# Side-chain requirements of a minibinder against a Rhodococcus helix-turn-helix protein

The target was a helix-turn-helix domain-containing protein from Rhodococcus, of which the sequence used may represent a single domain. Its binding site consisted mostly of loops, bordered by a helix, and presented aromatic side chains among charged ones.

Target sequence: MTTTETASPWMTVKQAAAYLGMHPNTVLHHLKDTKQLRGYQPSGKDGVWRIHRNDVDEFIRTPAPRRRRPHTRNLRSTR

Starting minibinder, 77 residues: GPSARELEREVERDARRLRRVSRAGRRFADMYEDPGISPEEKLGMMDHFMRENRDDPEFRRLLRRFRRRFRRLLRAR

This is the structural model for those sequences.
Amino acid sequence: MTTTETASPWMTVKQAAAYLGMHPNTVLHHLKDTKQLRGYQPSGKDGVWRIHRNDVDEFIRTPAPRRRRPHTRNLRSTR
Amino acid sequence: GPSARELEREVERDARRLRRVSRAGRRFADMYEDPGISPEEKLGMMDHFMRENRDDPEFRRLLRRFRRRFRRLLRAR
């Protein structure tokens, strides 16, 4: 990624995926389905997503209580 | 009405004021200054900011004025 974060803190899905080390489809899942990553589609439902770096950083810090195998997460101590 | 040059100055002044008024205003100003976000996307982002900040009437009033002037500026170009 040659674009620096100092230019703008607003990312596309592709940029957020690279930053997180995830596939873009996984980022989309968290934007659309789990809602654990905050983001916006300013051009409407099928338009590009705009994601603020602070929200990506918050997502990194927040434990992910849901997994593909749900019984592996017995989150009895979640705040 | 005001010229495109006057509208540009007013929009930039409003952006600086928005940046100082709240955390949402700073996020907005960073978005406005991003050359990779198109003018149409900037307008759509303003709608999101309006909905998310219903409890901040000062921010919403400033952003509504900014949006009105920004639309005029786009038509003047």

In the starting complex, binder Met31, Ile37, Met45 and Phe49 gathered around target Trp10. The binder's second helix also reached target Pro9, His52 and Asp55, the following loop met target Ser8 and Arg50, and the third helix lay along target Arg38, Tyr40 and Pro42.

All structures and changes in binding described here were computed from modelled interfaces, not measured. Each variant was made from, and compared with, the best design up to that point, termed the working design.

## The surroundings of target Trp10

The first variant combined D30H and M31Q in the second helix, where Asp30 had rested on target Pro9 and Met31 on target Trp10. It was a poorer predicted binder and could not be placed reliably on the target. A polar amide may suit the indole ring less well than methionine does, but the two substitutions were not separated.

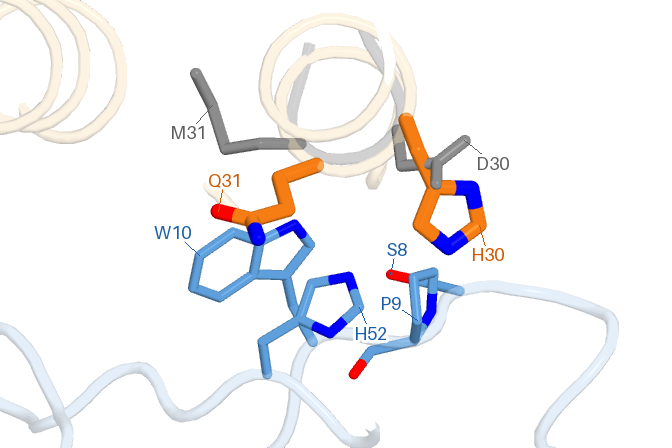
D30H and M31Q laid onto the earlier pose near target Ser8, Pro9, Trp10 and His52, with old side chains in gray, new ones in orange and target residues in blue. In every panel, a dashed line is a polar contact in that particular model; the description keeps to bonds found in a majority of the models.

I37V shortened a binder loop residue that lay against target Trp10 and Arg50. The substitution was predicted to destabilize the complex, and the binding mode became uncertain. Since valine keeps the branching of isoleucine but lacks one carbon, the extra reach probably mattered.

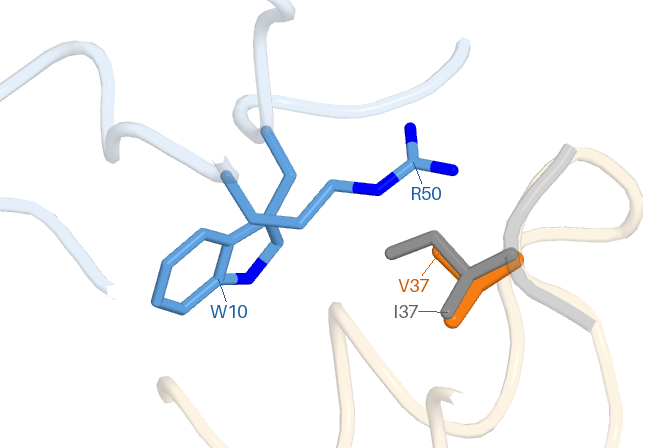
I37V superimposed on the earlier pose, beside target Trp10 and Arg50.

In the same loop, G36D replaced a glycine that formed a backbone hydrogen bond with target Arg50. The result was a far better predicted binder, which became the working design. Asp36 kept that bond and added no contact to explain the gain. It may have restricted the flexible loop, or offered favorable charge near the arginine.

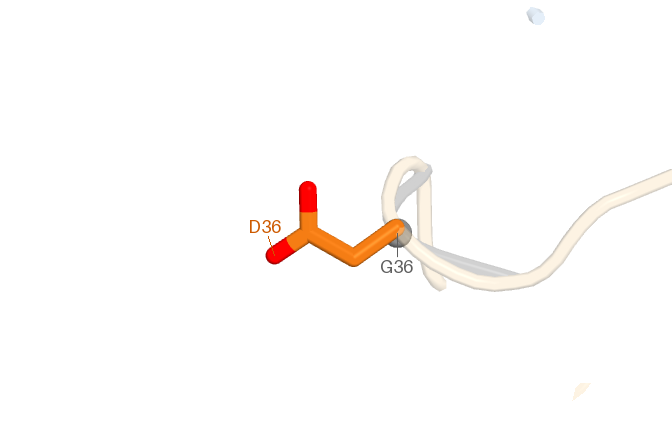
G36D, with no target residue near enough to be drawn.

D30Y and E33D altered Asp30, which touched target Pro9, and Glu33, which had no consistent partner. Together they were predicted to destabilize the complex greatly. No dependable pose emerged; a bulky ring at the contacting position is the likelier cause, although aspartate at position 33 could also have weakened the helix.

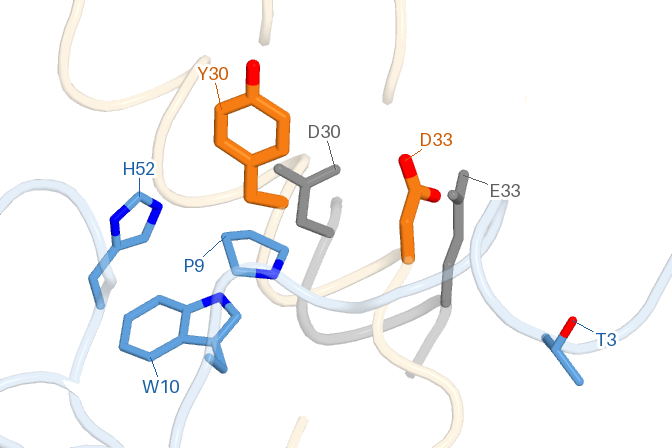
D30Y and E33D with target Thr3, Pro9, Trp10 and His52.

In the third helix, M45R was paired with E52Q. Met45 had spanned target Trp10, Tyr40 and Pro42, while Glu52 lay against that tyrosine and hydrogen-bonded to it. This variant was a much poorer predicted binder, with no well-defined placement. Putting a charge into a largely nonpolar contact was plausibly costly, and neutralizing the glutamate may have contributed.

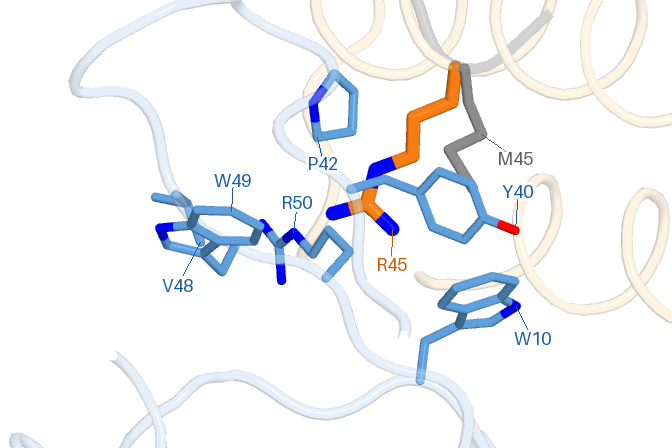
M45R laid onto the earlier pose, among target residues including Trp10, Tyr40, Pro42 and Arg50.

## The polar borders of the site

R27Y and D34S were introduced together. Arg27 had made a backbone hydrogen bond to target Trp10, touched target His52 and formed a salt bridge with target Asp55, while lying near the like charge of target Arg38. Asp34 had both packed against and hydrogen-bonded to target Ser8. The pair was predicted to stabilize the complex and was carried forward.

Tyr27 kept the backbone bond, lay against target Trp10, His52, Asn54 and Asp55, and hydrogen-bonded to the last of these. Ser34 retained the bond to target Ser8, and binder Asp30 gained one to target His52. Broader packing and relief of charge repulsion offer a reasonable explanation, though the serine's share is unknown.

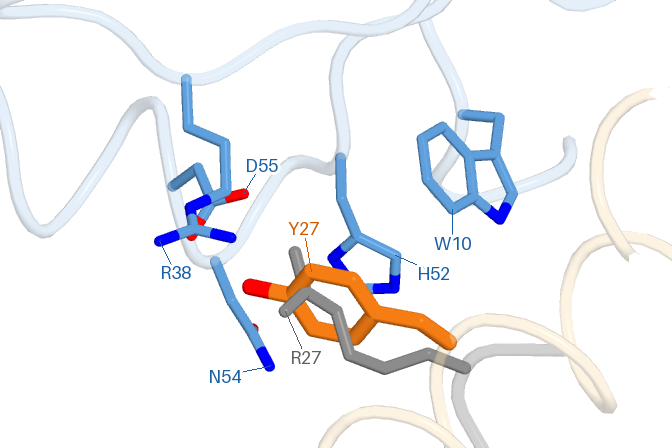
R27Y with target Trp10, Arg38, His52, Asn54 and Asp55.

E52A truncated the glutamate that formed a salt bridge with target Arg38 and engaged target Tyr40 through packing and a hydrogen bond. A large destabilization was predicted. Alanine made no lasting contact, and binder Arg23 now sat near target Arg38. Both the length and the charge of glutamate therefore appeared useful beside this basic residue.

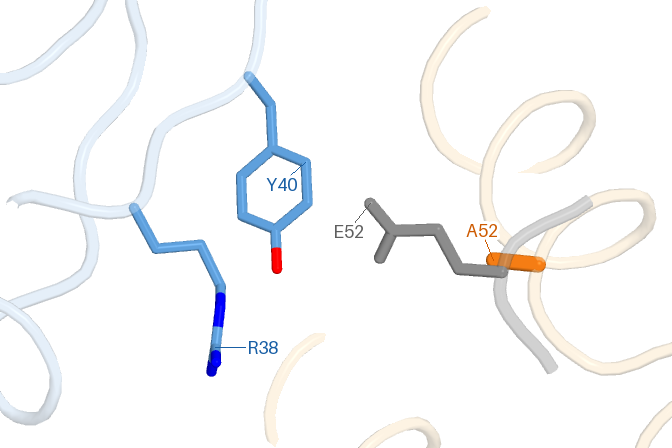
E52A opposite target Arg38 and Tyr40.

With S34K, the serine bonded to target Ser8 gave way to lysine. This alone produced a far poorer predicted binder, whose position on the target was unresolved. A long cationic chain may be badly accommodated so near target Arg50.

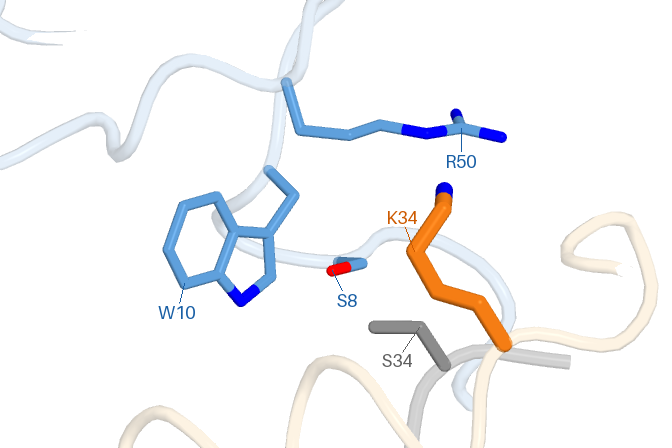
S34K with target Ser8, Trp10 and Arg50.

M31Y enlarged a residue then touching target Trp10 and Arg50, while S34D restored the original aspartate opposite target Ser8. The combination was predicted to destabilize the complex strongly. Tyr31 kept the methionine's partners and Asp34 bonded to and packed against target Ser8, but binder Ile37 lost its contacts with target Trp10 and Arg50. The rigid ring may have displaced the isoleucine, although an effect of the aspartate cannot be excluded.

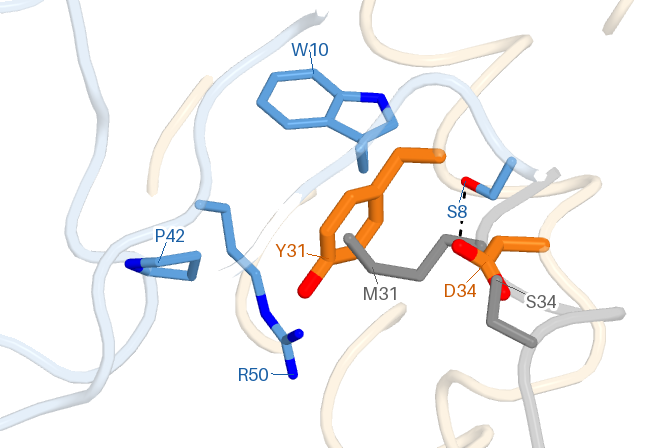
M31Y and S34D with target Ser8, Trp10, Pro42 and Arg50.

## The contacts at target Asp55 and Tyr40

R23K changed an arginine that formed salt bridges with target Asp55 and Glu58, and the accompanying Y27R removed the ring lying across target Trp10, His52, Asn54 and Asp55. The variant was a much poorer predicted binder and yielded no trustworthy pose. Loss of the tyrosine's packing would be consistent with the earlier gain, but this pair alone could not establish the cause.

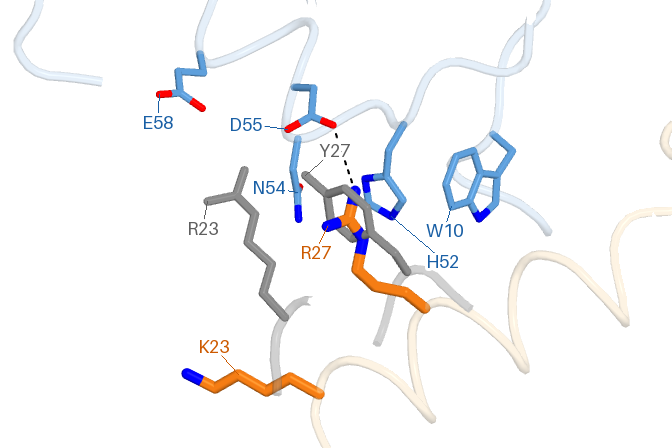
R23K and Y27R with target Trp10, His52, Asn54, Asp55 and Glu58.

R23K was then combined with H48L, at a histidine that rested on target Tyr40 and hydrogen-bonded to the backbone of target Gln41. This gave a better predicted binder, and both substitutions entered the working design. Lys23 had no persistent contact, Leu48 stayed on target Tyr40, and binder Met45 additionally reached target Arg50. Leucine may have supplied better nonpolar packing or a steadier helix. The salt bridges of Arg23 were dispensable here, which points to Y27R as the main liability in the preceding variant.

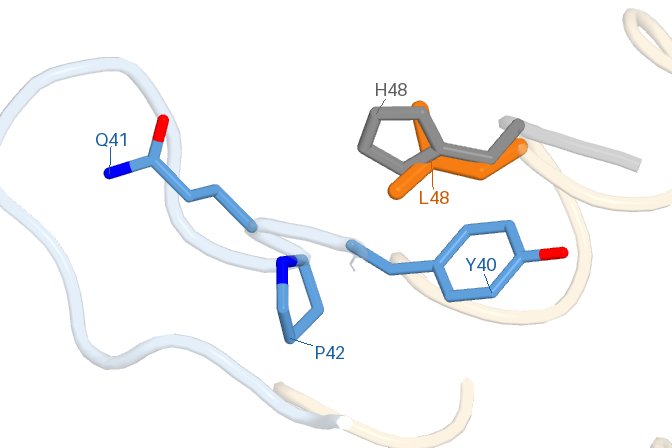
H48L beside target Tyr40, Gln41 and Pro42.

L48F and F49L exchanged neighboring side chains, of which Leu48 had touched target Tyr40 and Phe49 both target Trp10 and Tyr40. The exchange was predicted to destabilize the complex. The binder shifted, leaving Phe48 on target Tyr40 and Leu49 against target Leu75. Although binder Met31 gained contact with target Arg50, Asp36 and Met45 lost theirs, and Glu52 lost its salt bridge to target Arg38. With composition unchanged, the location of the aromatic ring seemed to help set the pose.

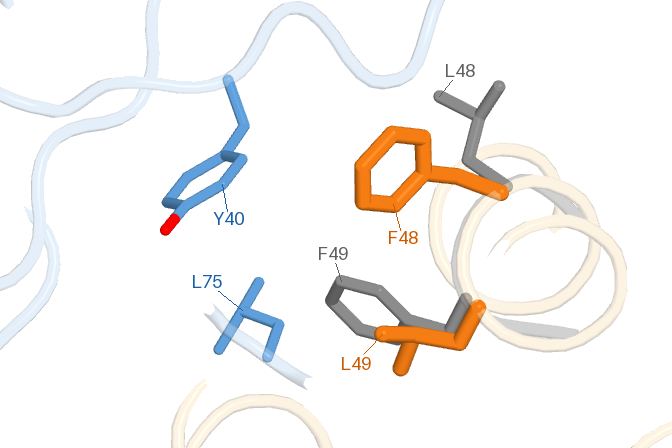
L48F and F49L with target Tyr40 and Leu75, the old binder laid onto the new pose.

## Around the binder's helices

E12D shortened a glutamate in the first helix that had no regular contact with the target. Predicted binding was essentially unchanged, and the substitution was not kept. Asp12 likewise found no partner, as might be expected of a conservative change outside the interface.

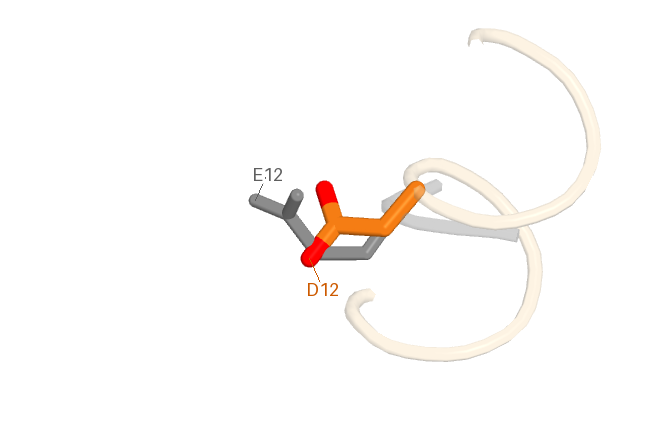
E12D, with no target residue within drawing range.

R51K and L62R, in the third and fourth helices, also affected residues without stable target contacts. The variant was neither a clearly better nor a clearly poorer predicted binder, so the working design stood. Neither new side chain engaged the target, which probably explains why even an added charge was tolerated.

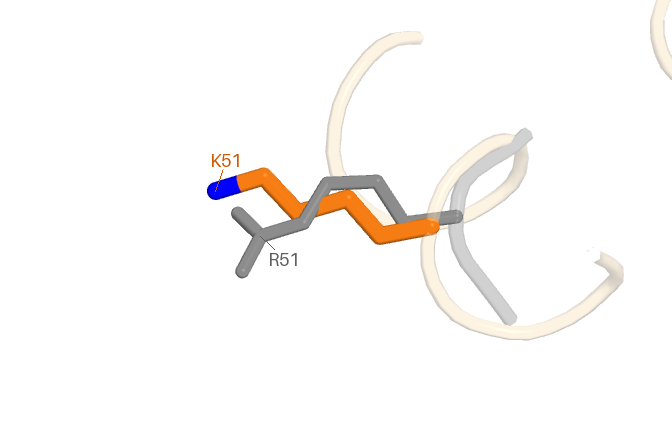
R51K, with no target residue close enough to appear.

Y27N placed a small amide where tyrosine had covered target Trp10, His52, Asn54 and Asp55. It was predicted to destabilize the complex markedly. Asn27 preserved the backbone bond to target Trp10 and the contact with target His52, but lost the other packing and the hydrogen bond to target Asp55. A new contact between binder Leu48 and target Pro42 did not compensate. This single substitution indicated that the tyrosine side chain contributed well beyond the backbone bond.

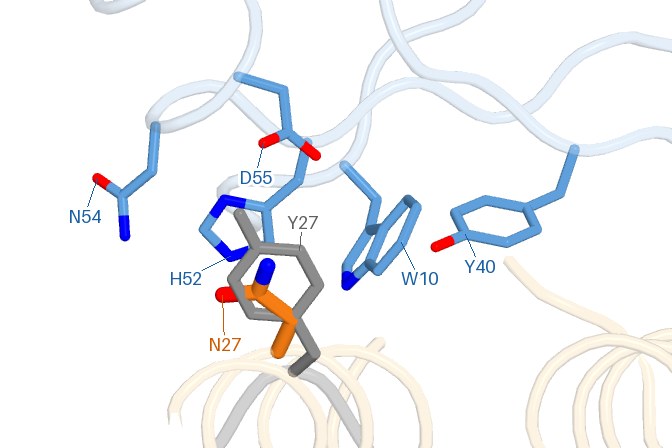
Y27N with target Trp10, Tyr40, His52, Asn54 and Asp55.

V21A and D55R changed Val21 in the first helix and the binder's own Asp55 in a loop, neither of which steadily touched the target. The predicted stability of the complex stayed about the same, and neither was adopted. Both replacements remained out of contact, suggesting some latitude at these positions.

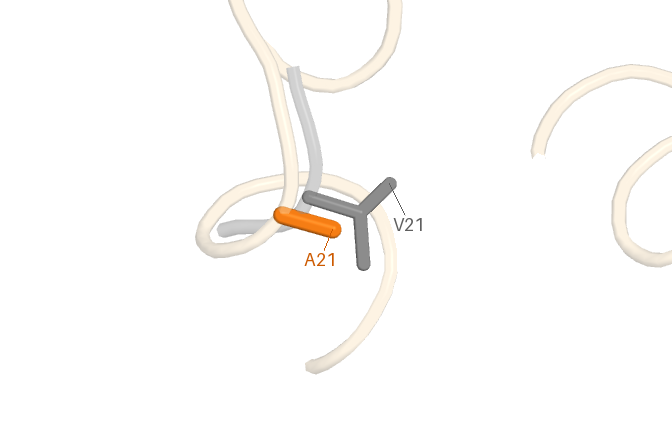
V21A, with no target residue sufficiently near to be shown.

## The faces opposite target Pro9, Trp10 and Pro42

D30Y was tried again, now with G44P. Asp30 lay on target Pro9 and hydrogen-bonded to target His52, whereas Gly44 only grazed target Pro42. The outcome was a far poorer predicted binder that lacked a reliable pose. Proline could have distorted the third helix, yet both variants containing Tyr30 fared badly, so either substitution might have been responsible.

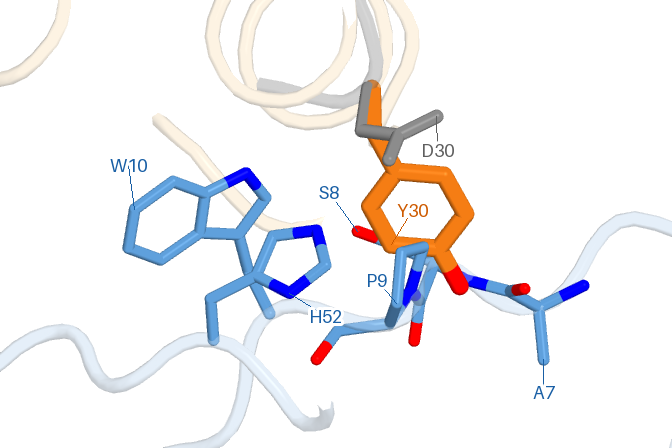
D30Y laid onto the earlier pose, near target Ala7, Ser8, Pro9, Trp10 and His52.

Y27L and D30R replaced two partners of target His52: the tyrosine that extended from target Trp10 to Asp55, and the aspartate on target Pro9. Severe destabilization was predicted, and the new contacts could not be assigned. Leucine cannot reproduce the tyrosine's flat surface or hydroxyl, and arginine enlarges position 30 while reversing its charge, so both may have hurt.

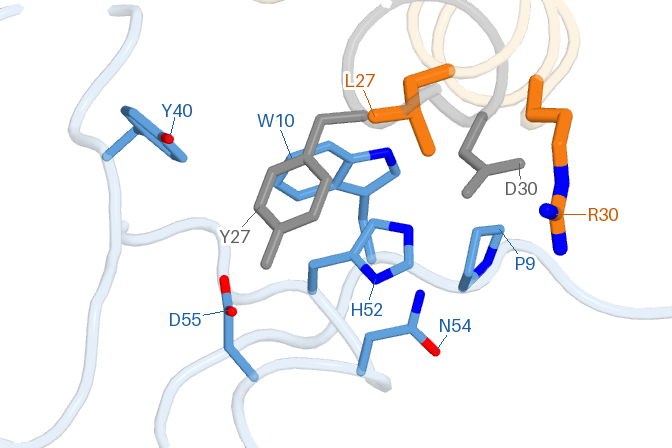
Y27L and D30R with target Pro9, Trp10, Tyr40, His52, Asn54 and Asp55.

I37V was combined with F49E, altering the isoleucine on target Trp10 and Arg50 and the phenylalanine on target Trp10 and Tyr40. This variant was a much poorer predicted binder, without a settled binding mode. I37V alone had cost less in an earlier background, suggesting an added penalty for placing a carboxylate against the aromatic rings.

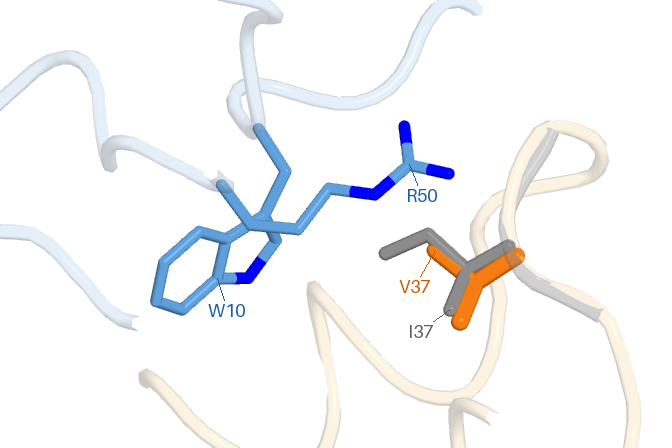
I37V overlaid on the earlier pose, with target Trp10 and Arg50.

## The interface as a whole

The best design carried R23K, R27Y, D34S, G36D and H48L. It was a far better predicted binder than the starting design, and its interface was modelled with confidence.

Final sequence: GPSARELEREVERDARRLRRVSKAGRYFADMYESPDISPEEKLGMMDLFMRENRDDPEFRRLLRRFRRRFRRLLRAR

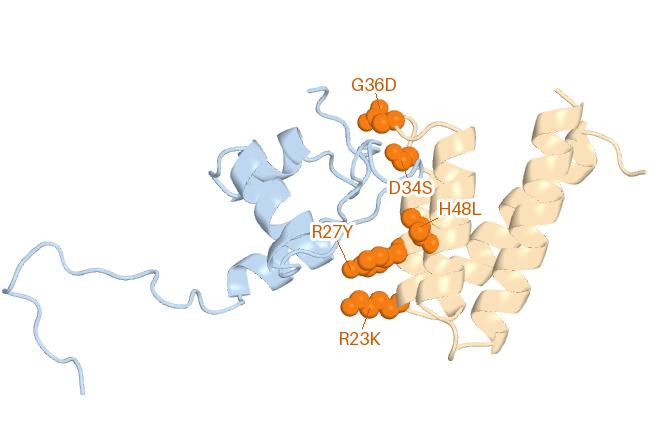
The final complex, with the target in pale blue, the binder in pale orange and side chains that differ from the start as orange spheres.

Overall, the predictions favored a nonpolar cover for target Trp10 and Tyr40, built from binder Met31, Ile37, Met45, Leu48 and Phe49. Shape appeared to matter alongside hydrophobicity, with isoleucine preferred to valine at 37 and the ring preferred at 49 over 48. Binder position 27 was best served by tyrosine, which combined broad packing with a hydrogen bond to target Asp55.

Around this center, the favored design used acidic residues: Asp36 and the untested Glu41 at target Arg50, Glu52 at target Arg38 and Tyr40, and Asp30 at target Pro9 and His52. The predictions argued directly against asparagine at binder position 27, lysine in place of the small serine at 34, and alanine at 52. On the weaker evidence of paired substitutions, they also disfavored larger residues at 30, tyrosine at 31, proline at 44, and polar or charged side chains at 31, 45 and 49.